# Design review: an antibody Fv against an archaeal ferredoxin family protein

The target is a ferredoxin family protein from Archaea.

Target sequence: MQVRVNPEYCKGCGLCILVCPRGVFKQGSSLSERGYFLPIVNSPEKCANWKRKDKKRAVCEMCILTCPDHALDWDASGGKDR

Starting Fv, numbered sequentially along each chain: VH: EVQLVQSGAEVKKPGESLRISCKGSGYDFTDSFISWVRQMPGKGLEWMGRIYPDLSLTNYSPSFQGHVTLSADKSISTAYLQWSSLKASDTAIYYCARLDIYGGRGLDSWGQGTLVTVSS VL: DIQMTQSPSSLSASVGDRVTITCRASQSISKLVNWYQQKPGKAPKLLIYAADRLQSGVPSRFSGRLSGTDFTLTISSLQPEDFATYYCQQQQGPIGTFGQGTKVEIK

Folding the sequences together gives this model.
């Protein structure tokens, strides 16, 4: 289970970097087409959901819930058929 | 059963240092933040900051940045709130509370509070 | 920072009354708003998280709702044990903010 940043929605506020307890995100250095420096998913393997064993247990959603622009969503391990 | 047990009441003078503790049990201490909340006599709740004990990641309210230090020792499931120099205005009850990184984002377990009295 | 303006600061009500308490955020926020109950001399207790989710063990007479910048707590039929002070809290980012509190008193 892996999070993605949608560059069409993200305005680069950096809240996901600040709230993630596991260091999954890093500040990017390239401008998006909308002119924002976006966060990048630098270390997806550090995510609390990376090797989730119990699918009935609630997941960590701190980054997704914090995003004011709703720019974060899951690329779950089966995400290729989204 | 999730429990947070705080150290006992303190009576101090201005300028003295203090460290109070919050010990968690009944859950994996590294699966959560510990948040600290101040309540001055007769007043409401004030969020001070939080620590993620697994990695010692901290976030402070601007009102408390530079005035207190949060730390943790995950080997004994304990978080700490520390002042290097107490002021009379630090007189309050201090709560620790758990923010689970899984599921919702409420403070779902609270310590009993530690009364800190700072007077000349 | 997001400010949470809670109203009223106090209210008087009778057992059985429907009670509504409002927190207004200074800007549009996501559903990361929680409600807590605090009785004198006790630690706060989580009632509602993520705007409208009931914490385990909390009676169903408590409910939460978010509409725009207004977050409300409703007690559908006030019980004697519900006389307490209630706080909202936003946790949009890494820094949380409590409202000023609402004291619910017996009429």
């Amino acid at each position: 289970m892996q999070v993605r940043v949608n560059p069409e929605y993200c305005k680069g506020c950096g809240l996901c970097i600040l709230v993630c307890p596991r260091g999954v995100f890093k500040q990017g250095s390239s401008l998006s087409e909308r002119g924002y420096f976006l966060p990048i998913v630098n270390s997806p393997e550090k995510c609390a959901n990376w090797k989730r064993k119990d699918k009935k247990r609630a997941v960590c959603e701190m980054c997704i819930l914090t995003c004011p622009d709703h720019a974060l969503d899951w690329d779950a391990s089966g995400g290729k058929d989204r | 059963e999730v429990q947070l047990v705080q150290s006992g009441a303190e009576v101090k003078k201005p300028g003295e240092s203090l460290r109070i503790s919050c010990k968690g049990s009944g859950y994996d201490f590294t699966d959560s933040f510990i948040s600290w909340v101040r309540q001055m006599p007769g007043k409401g709740l004030e969020w001070m900051g939080r620590i993620y004990p697994d990695l010692s990641l901290t976030n402070y309210s601007p009102s408390f940045q530079g005035h207190v230090t949060l730390s943790a020792d995950k080997s004994i499931s304990t978080a700490y709130l520390q002042w290097s120099s107490l002021k009379a205005s630090d007189t309050a009850i201090y709560y620790c509370a758990r923010l689970d990184i899984y599921g919702g984002r409420g403070l779902d377990s609270w310590g009993q509070g530690t009364l800190v009295t700072v007077s000349s | 920072d997001i400010q949470m303006t809670q109203s009223p600061s106090s209210l008087s009500a009778s057992v059985g009354d429907r009670v509504t308490i409002t927190c207004r955020a200074s800007q549009s926020i996501s559903k990361l708003v929680n409600w807590y109950q605090q009785k004198p001399g006790k630690a706060p207790k989580l009632l509602i998280y993520a705007a409208d989710r009931l914490q385990s063990g909390v009676p169903s007479r408590f409910s939460g709702r978010l509409s725009g910048t207004d977050f409300t707590l409703t007690i559908s039929s006030l019980q004697p044990e519900d006389f307490a002070t209630y706080y909202c809290q936003q946790q949009q980012g890494p820094i949380g903010t409590f409202g000023q509190g609402t004291k619910v008193e017996i009429k």

Every structure and outcome here is a computed view of the interface, and none is a laboratory measurement.

## Heavy Y52D and heavy Y102T

Heavy Y52D with Y102T versus the starting design, which serves as the template: a large advantage to the template in predicted binding. Heavy Tyr52 lies against target Pro21 and hydrogen-bonds to Arg22, while heavy Tyr102 covers target Ala48, Arg57, Val59 and Cys60. With Asp and Thr in their places, the binder cannot be positioned reliably. The smaller, polar side chains probably give up too much packing surface, though the loss cannot be assigned to either alone. The template stays.

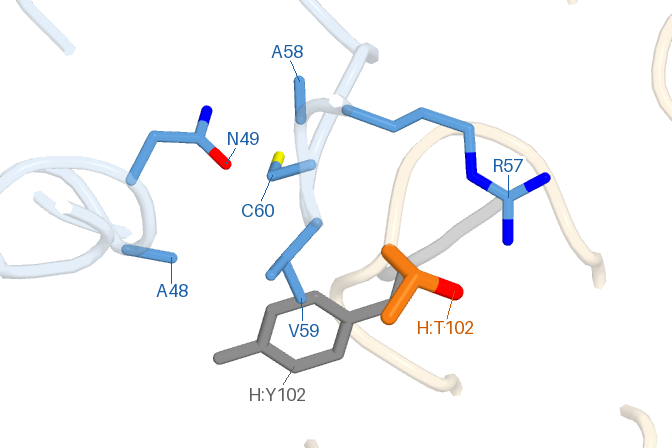
Heavy Y102T beside target Ala48, Arg57, Val59 and Cys60, with the old side chain gray, the new one orange and target residues blue. The close-ups each come from a single predicted structure, whose polar contacts are dashed; a bond that most other predictions lack is treated as absent in the text.

## Heavy I101L and heavy R105W

Summary for heavy I101L with R105W: a predicted improvement. Both sit in CDR-H3. Leu101 keeps the isoleucine's contacts with target Pro21 and Met62 and also reaches Ala48 and Cys60. Heavy Arg105 rests on target Met62 and Leu65, whereas the tryptophan rests on Val19 and Met62. A broad, uncharged ring plausibly suits this nonpolar patch better than arginine.

Elsewhere, heavy Arg50 gains a hydrogen bond to the target Val19 backbone, heavy Leu99 meets target Met62, and light Ser30 meets target Thr66. Heavy Leu55 leaves target Arg22, and heavy Tyr102 leaves target Val59 and Cys60. Both mutations enter the template.

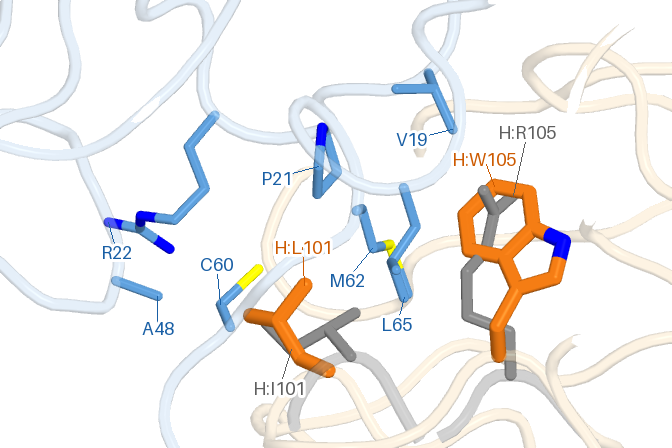
Heavy I101L and R105W with target Val19, Pro21, Ala48, Cys60, Met62 and Leu65.

## Heavy G104P and light S30G

The binder bearing heavy G104P and light S30G is predicted to engage the target more tightly than the template does. Heavy Gly104 grazes target Met62, and the proline has no lasting contact. Light Ser30 sits against target Thr66, while the glycine only brushes the stretch from Leu65 to Pro68. Heavy Leu101 also loses target Ala48, Cys60 and Met62.

These contacts do not explain the gain. Proline restricts a backbone and glycine frees it, so loop shape may be responsible. Both mutations are carried forward.

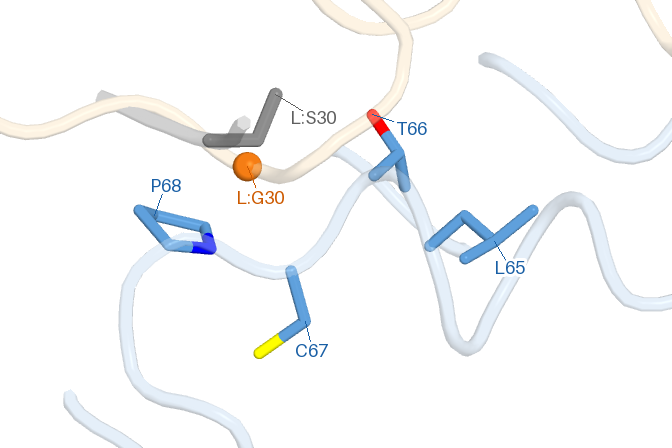
Light S30G beside target Leu65, Thr66, Cys67 and Pro68.

## Light Q92N and light P94N

In the light Q92N and P94N variant, predicted recognition of the target is better. In the template's CDR-L3, Gln92 leans on target Leu15; the shorter asparagine instead packs against target Thr66 and hydrogen-bonds to it. Light Pro94 touches target Leu18 and Val19, and its replacement keeps only Leu18.

Light Gly30 gains a backbone-to-backbone hydrogen bond with target Thr66, light Leu32 reaches target Met62, and heavy Tyr102 reaches target Arg52. The heavy Arg50 bond to target Val19 disappears, as does the contact of light Ala50 with target Leu65. Better polar pairing around Thr66 may outweigh those losses. This variant becomes the template.

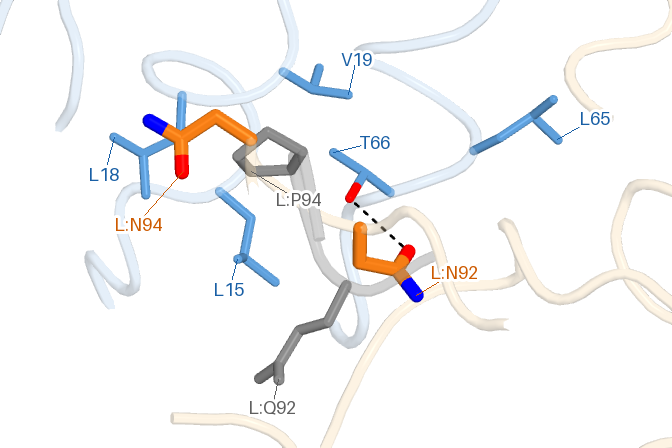
Light Q92N and P94N with target Leu15, Leu18, Val19 and Thr66.

## Heavy L57W and light R53N

Heavy L57W with light R53N versus the template: predicted binding strongly favors the template. Heavy Leu57 sits on target Pro21, and light Arg53 forms a salt bridge with target Glu61. The variant yields no dependable arrangement of the complex. Tryptophan may crowd the proline, and a short, neutral asparagine cannot replace the charge pair; either could account for the result. Neither mutation is kept.

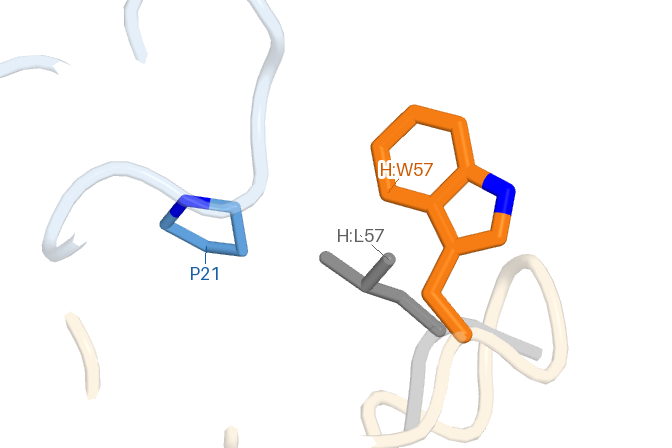
Heavy L57W near target Pro21, with the variant laid onto the template's pose.

## Light S28W and light L32I

Summary for light S28W with L32I: a predicted setback. In CDR-L1, Trp28 settles against target Pro68, which the serine hardly reaches. Light Ile32 touches target Met62, Leu65 and Thr66, just as the leucine does, and light Ala50 regains target Leu65.

However, light Gly30 and Asn92 lose their hydrogen bonds to target Thr66, and heavy Tyr102 loses target Arg52. The bulky ring or the β-branched isoleucine may shift the light loops, trading well-aligned hydrogen bonds for less useful packing. The template is unchanged.

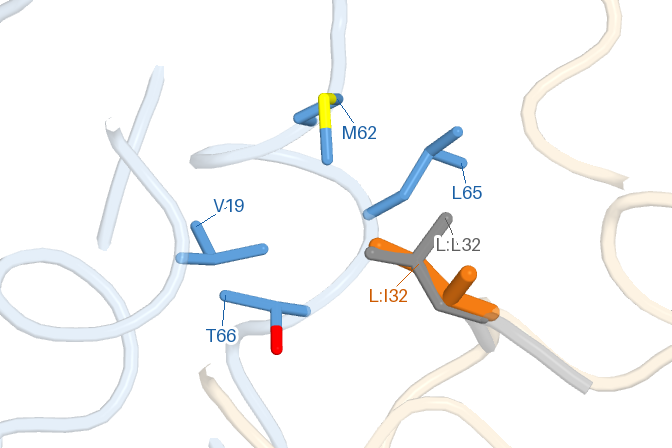
Light L32I with target Val19, Met62, Leu65 and Thr66.

## Heavy D54Y and heavy Y102F

The binder bearing heavy D54Y and Y102F is expected to hold the target about as tightly as the template does. Heavy position 54 exchanges a salt bridge with target Arg22 for packing against the same residue. Lacking a hydroxyl, heavy Phe102 loses the hydrogen bond to the target Ala48 backbone, but it still covers target Ala48, Arg52 and Arg57 and adds Val59 and Cys60. The lost polar contacts may be dispensable, or the added packing may offset them. The template is retained.

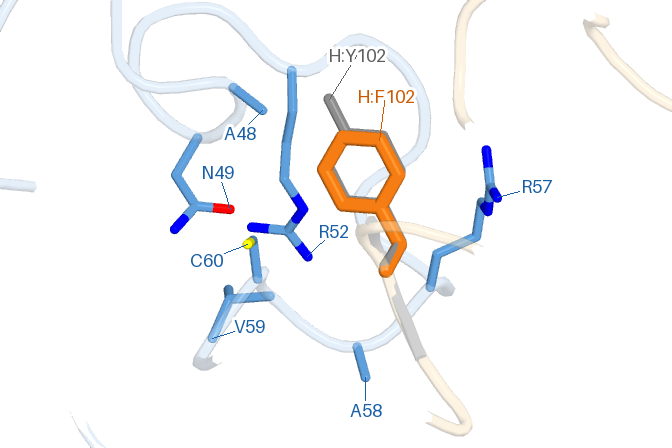
Heavy Y102F among target Ala48, Arg52, Arg57, Val59 and Cys60.

## Light I29G and light G93I

In the light I29G and G93I variant, modelled recognition is poorer. Light Ile29 only skims target Thr66 and Pro68, and the glycine skims Pro68 alone. Light Gly93 hydrogen-bonds through its backbone to target Thr66, whereas the isoleucine lacks that bond and lies against target Leu15.

New contacts join heavy Leu101 to target Arg22 and light Ala50 to target Leu65. Light Ile95 takes over from Asn94 on target Leu18, and heavy Tyr102 loses target Arg52. A side chain at 93 may distort CDR-L3, although removing Ile29 could also loosen CDR-L1. Both mutations are dropped.

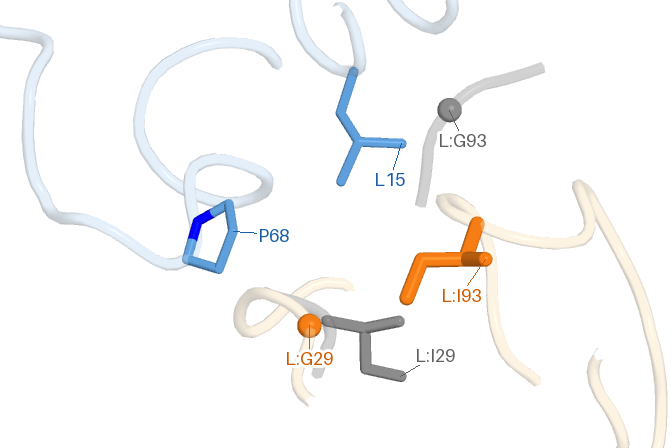
Light G93I and I29G with target Leu15 and Pro68, the old binder laid onto the new pose.

## Heavy D100V and light G30R

Heavy D100V with light G30R versus the template: advantage to the template in computed binding. Heavy Asp100 forms a salt bridge with target Arg57, while the valine finds no steady partner. Light Arg30 stretches across target Thr66, Cys67, Pro68 and His70 and hydrogen-bonds to His70, but the glycine's backbone bond to Thr66 is gone.

Heavy Phe33 also loses target Met62, and heavy Tyr102 loses its bond to target Ala48 and its contact with Arg52. The arginine's added reach apparently fails to repay these losses. The template stands.

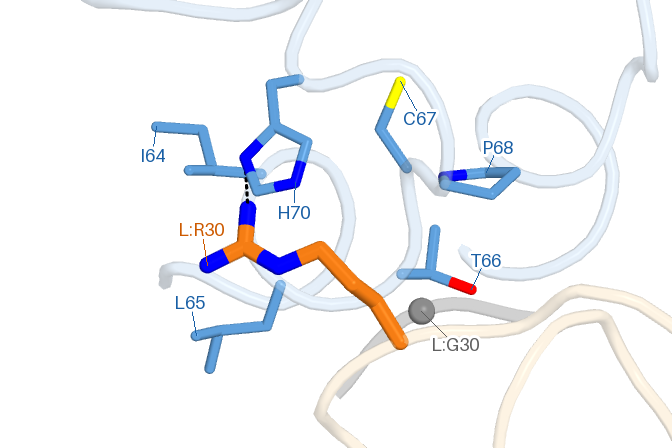
Light G30R beside target Thr66, Cys67, Pro68 and His70.

## Heavy F33M and light S28M

Summary for heavy F33M with light S28M: a neutral change in predicted binding. Heavy Met33, in CDR-H1, covers target Pro21 and Met62 as the phenylalanine does, suggesting that a sizable nonpolar side chain suffices without a ring. Light position 28 stays at the fringe of target Pro68. Heavy Tyr102 loses target Arg52 here too, so that contact is unlikely to be decisive alone. Neither mutation is adopted.

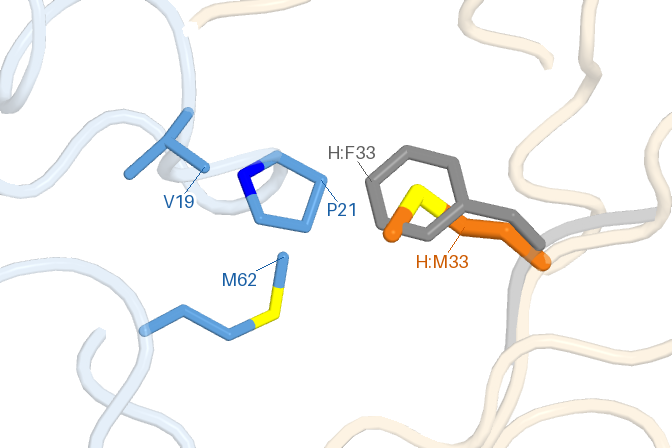
Heavy F33M with target Val19, Pro21 and Met62.

## Light L32T and light R53Q

The binder bearing light L32T and R53Q is predicted to engage the target far less tightly than the template does. Light Leu32 nestles against target Met62, Leu65 and Thr66, and light Arg53 pairs with target Glu61. No trustworthy pose emerges for the variant. Threonine offers less nonpolar surface and glutamine has no charge, so the pair probably weakens both packing and attraction along this stretch. The template remains.

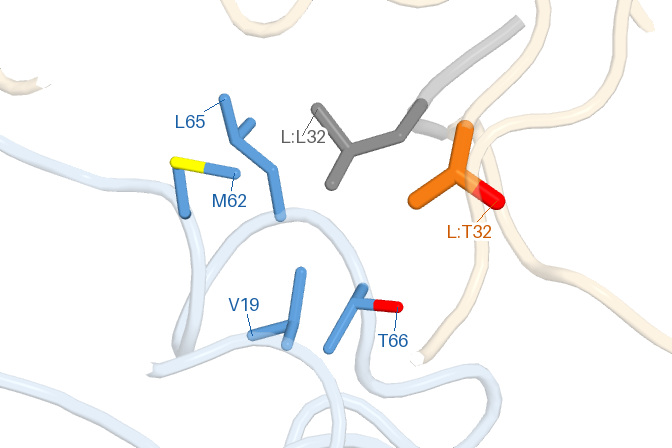
Light L32T near target Met62, Leu65 and Thr66, with the variant laid onto the template's pose.

## Light L32V and light N92S

In the light L32V and N92S variant, recognition is predicted to be poorer. The shorter Val32 keeps target Leu65 and Thr66 but no longer reaches Met62. Light Ser92 merely grazes target Leu15 and Thr66, without the asparagine's hydrogen bond. Heavy Tyr102 picks up target Ala58. Both replacements preserve the general chemistry of their positions, which suggests that length matters at one or both. The variant is set aside.

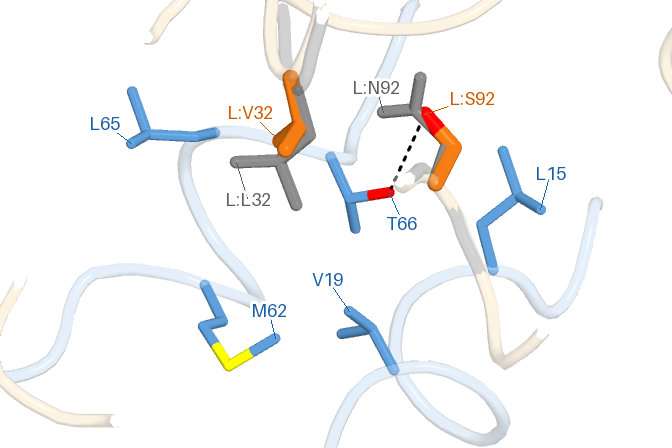
Light L32V and N92S with target Leu15, Met62, Leu65 and Thr66.

## Light A50E and light G93S

Light A50E with G93S versus the template: a large predicted advantage to the template. Light Ala50 sits at the edge of target Leu65, and the light Gly93 backbone bonds to target Thr66. The variant docks differently, with light Glu50 hydrogen-bonded to target Tyr36 and light Ser93 against target Gln27. A charge beside the nonpolar Leu65, a side chain at 93, or both may disfavor the original pose. Neither mutation is carried forward.

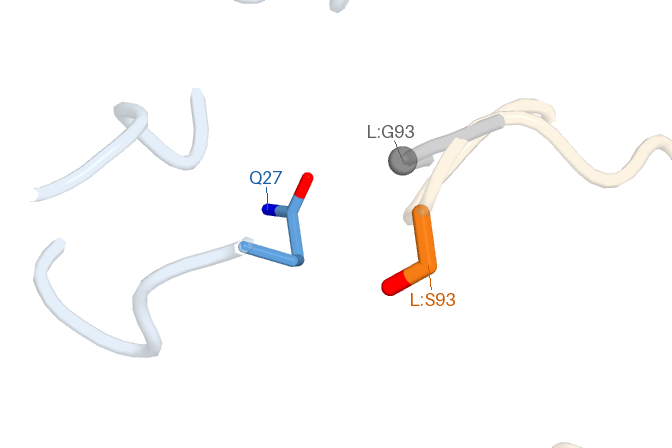
Light G93S with target Gln27, the old binder laid onto the new pose.

## Light L32G and light R53Y

Summary for light L32G with R53Y: a large predicted setback. Glycine removes the side chain that covers target Met62, Leu65 and Thr66, and tyrosine cannot form a salt bridge with target Glu61. The binder's placement becomes uncertain, as in the other variants lacking light Arg53. That pattern points to the charge pair, but each of those variants carries a second mutation. The template is kept.

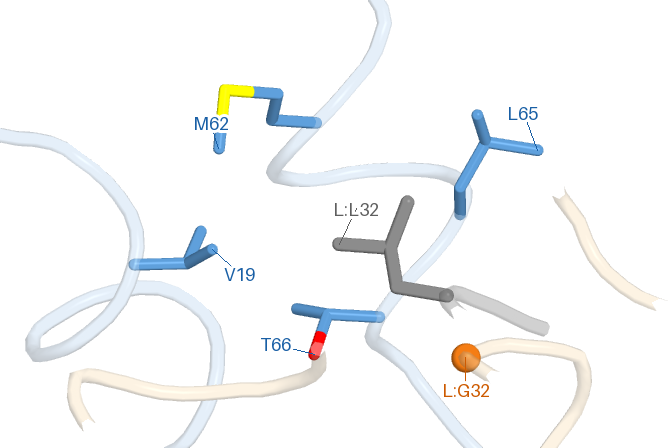
Light L32G near target Met62, Leu65 and Thr66, with the variant laid onto the template's pose.

## Light S28N and light G93V

The binder bearing light S28N and G93V is expected to grip the target less tightly than the template does. Light Asn28, like the serine, scarcely meets target Pro68. Light Val93 loses the backbone bond to target Thr66 and only brushes Leu15 and Leu18. Light Asn94 leaves target Leu18, while heavy Tyr102 trades target Arg52 for Ala58. Since position 28 makes so little contact, losing glycine at 93 is the likelier cause. Both mutations are discarded.

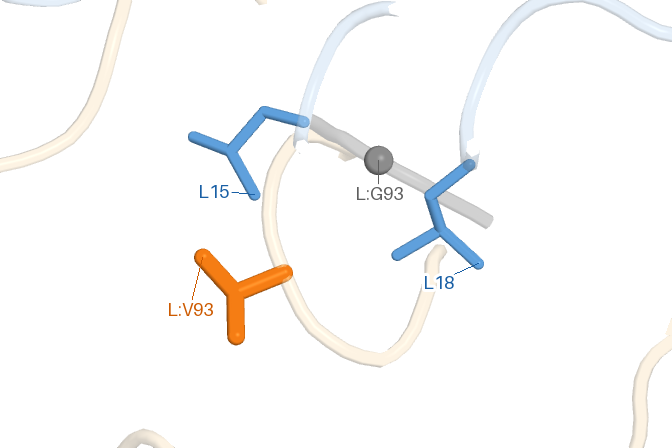
Light G93V with target Leu15 and Leu18, the old binder laid onto the new pose.

## Heavy I101L, G104P and R105W with light S30G, Q92N and P94N

The best design overall carries these six mutations. It is predicted to bind far better than the starting Fv, and its interface is modelled with confidence.

Final sequence: VH: EVQLVQSGAEVKKPGESLRISCKGSGYDFTDSFISWVRQMPGKGLEWMGRIYPDLSLTNYSPSFQGHVTLSADKSISTAYLQWSSLKASDTAIYYCARLDLYGPWGLDSWGQGTLVTVSS VL: DIQMTQSPSSLSASVGDRVTITCRASQSIGKLVNWYQQKPGKAPKLLIYAADRLQSGVPSRFSGRLSGTDFTLTISSLQPEDFATYYCQQQNGNIGTFGQGTKVEIK

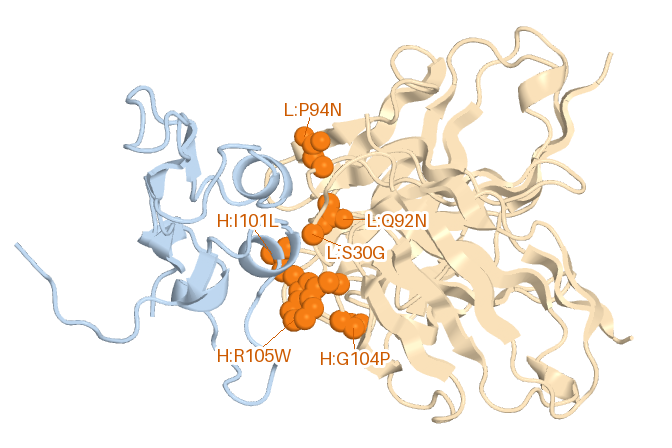
The whole final complex, with the target pale blue, the binder pale orange and the side chains that differ from the start as orange spheres.

## What this target wants from a binder

The predictions favor nonpolar cover over target Pro21, Met62 and Leu65. Heavy Phe33, Tyr52, Leu57 and Leu101 surround the proline, while heavy Trp105 and light Leu32 cover the other two. Methionine appears acceptable at heavy 33. Heavy 102 seems to want an aromatic ring, Tyr or Phe, against target Ala48 and Arg57.

Around target Thr66, they favor small residues that allow close hydrogen bonding: glycine at light 30 and 93, and asparagine at light 92. They also favor complementary charges, chiefly light Arg53 opposite target Glu61 and probably heavy Asp100 opposite target Arg57, which heavy Asp31 also engages. The salt bridge from heavy Asp54 to target Arg22 looks more replaceable.

Because the mutations come in pairs, each preference is an inference. The predictions argue against replacing light Leu32, Arg53 or Gly93, against swapping both heavy Tyr52 and Tyr102 for small polar residues, and against gaining peripheral contacts at the expense of the hydrogen bonds to target Thr66.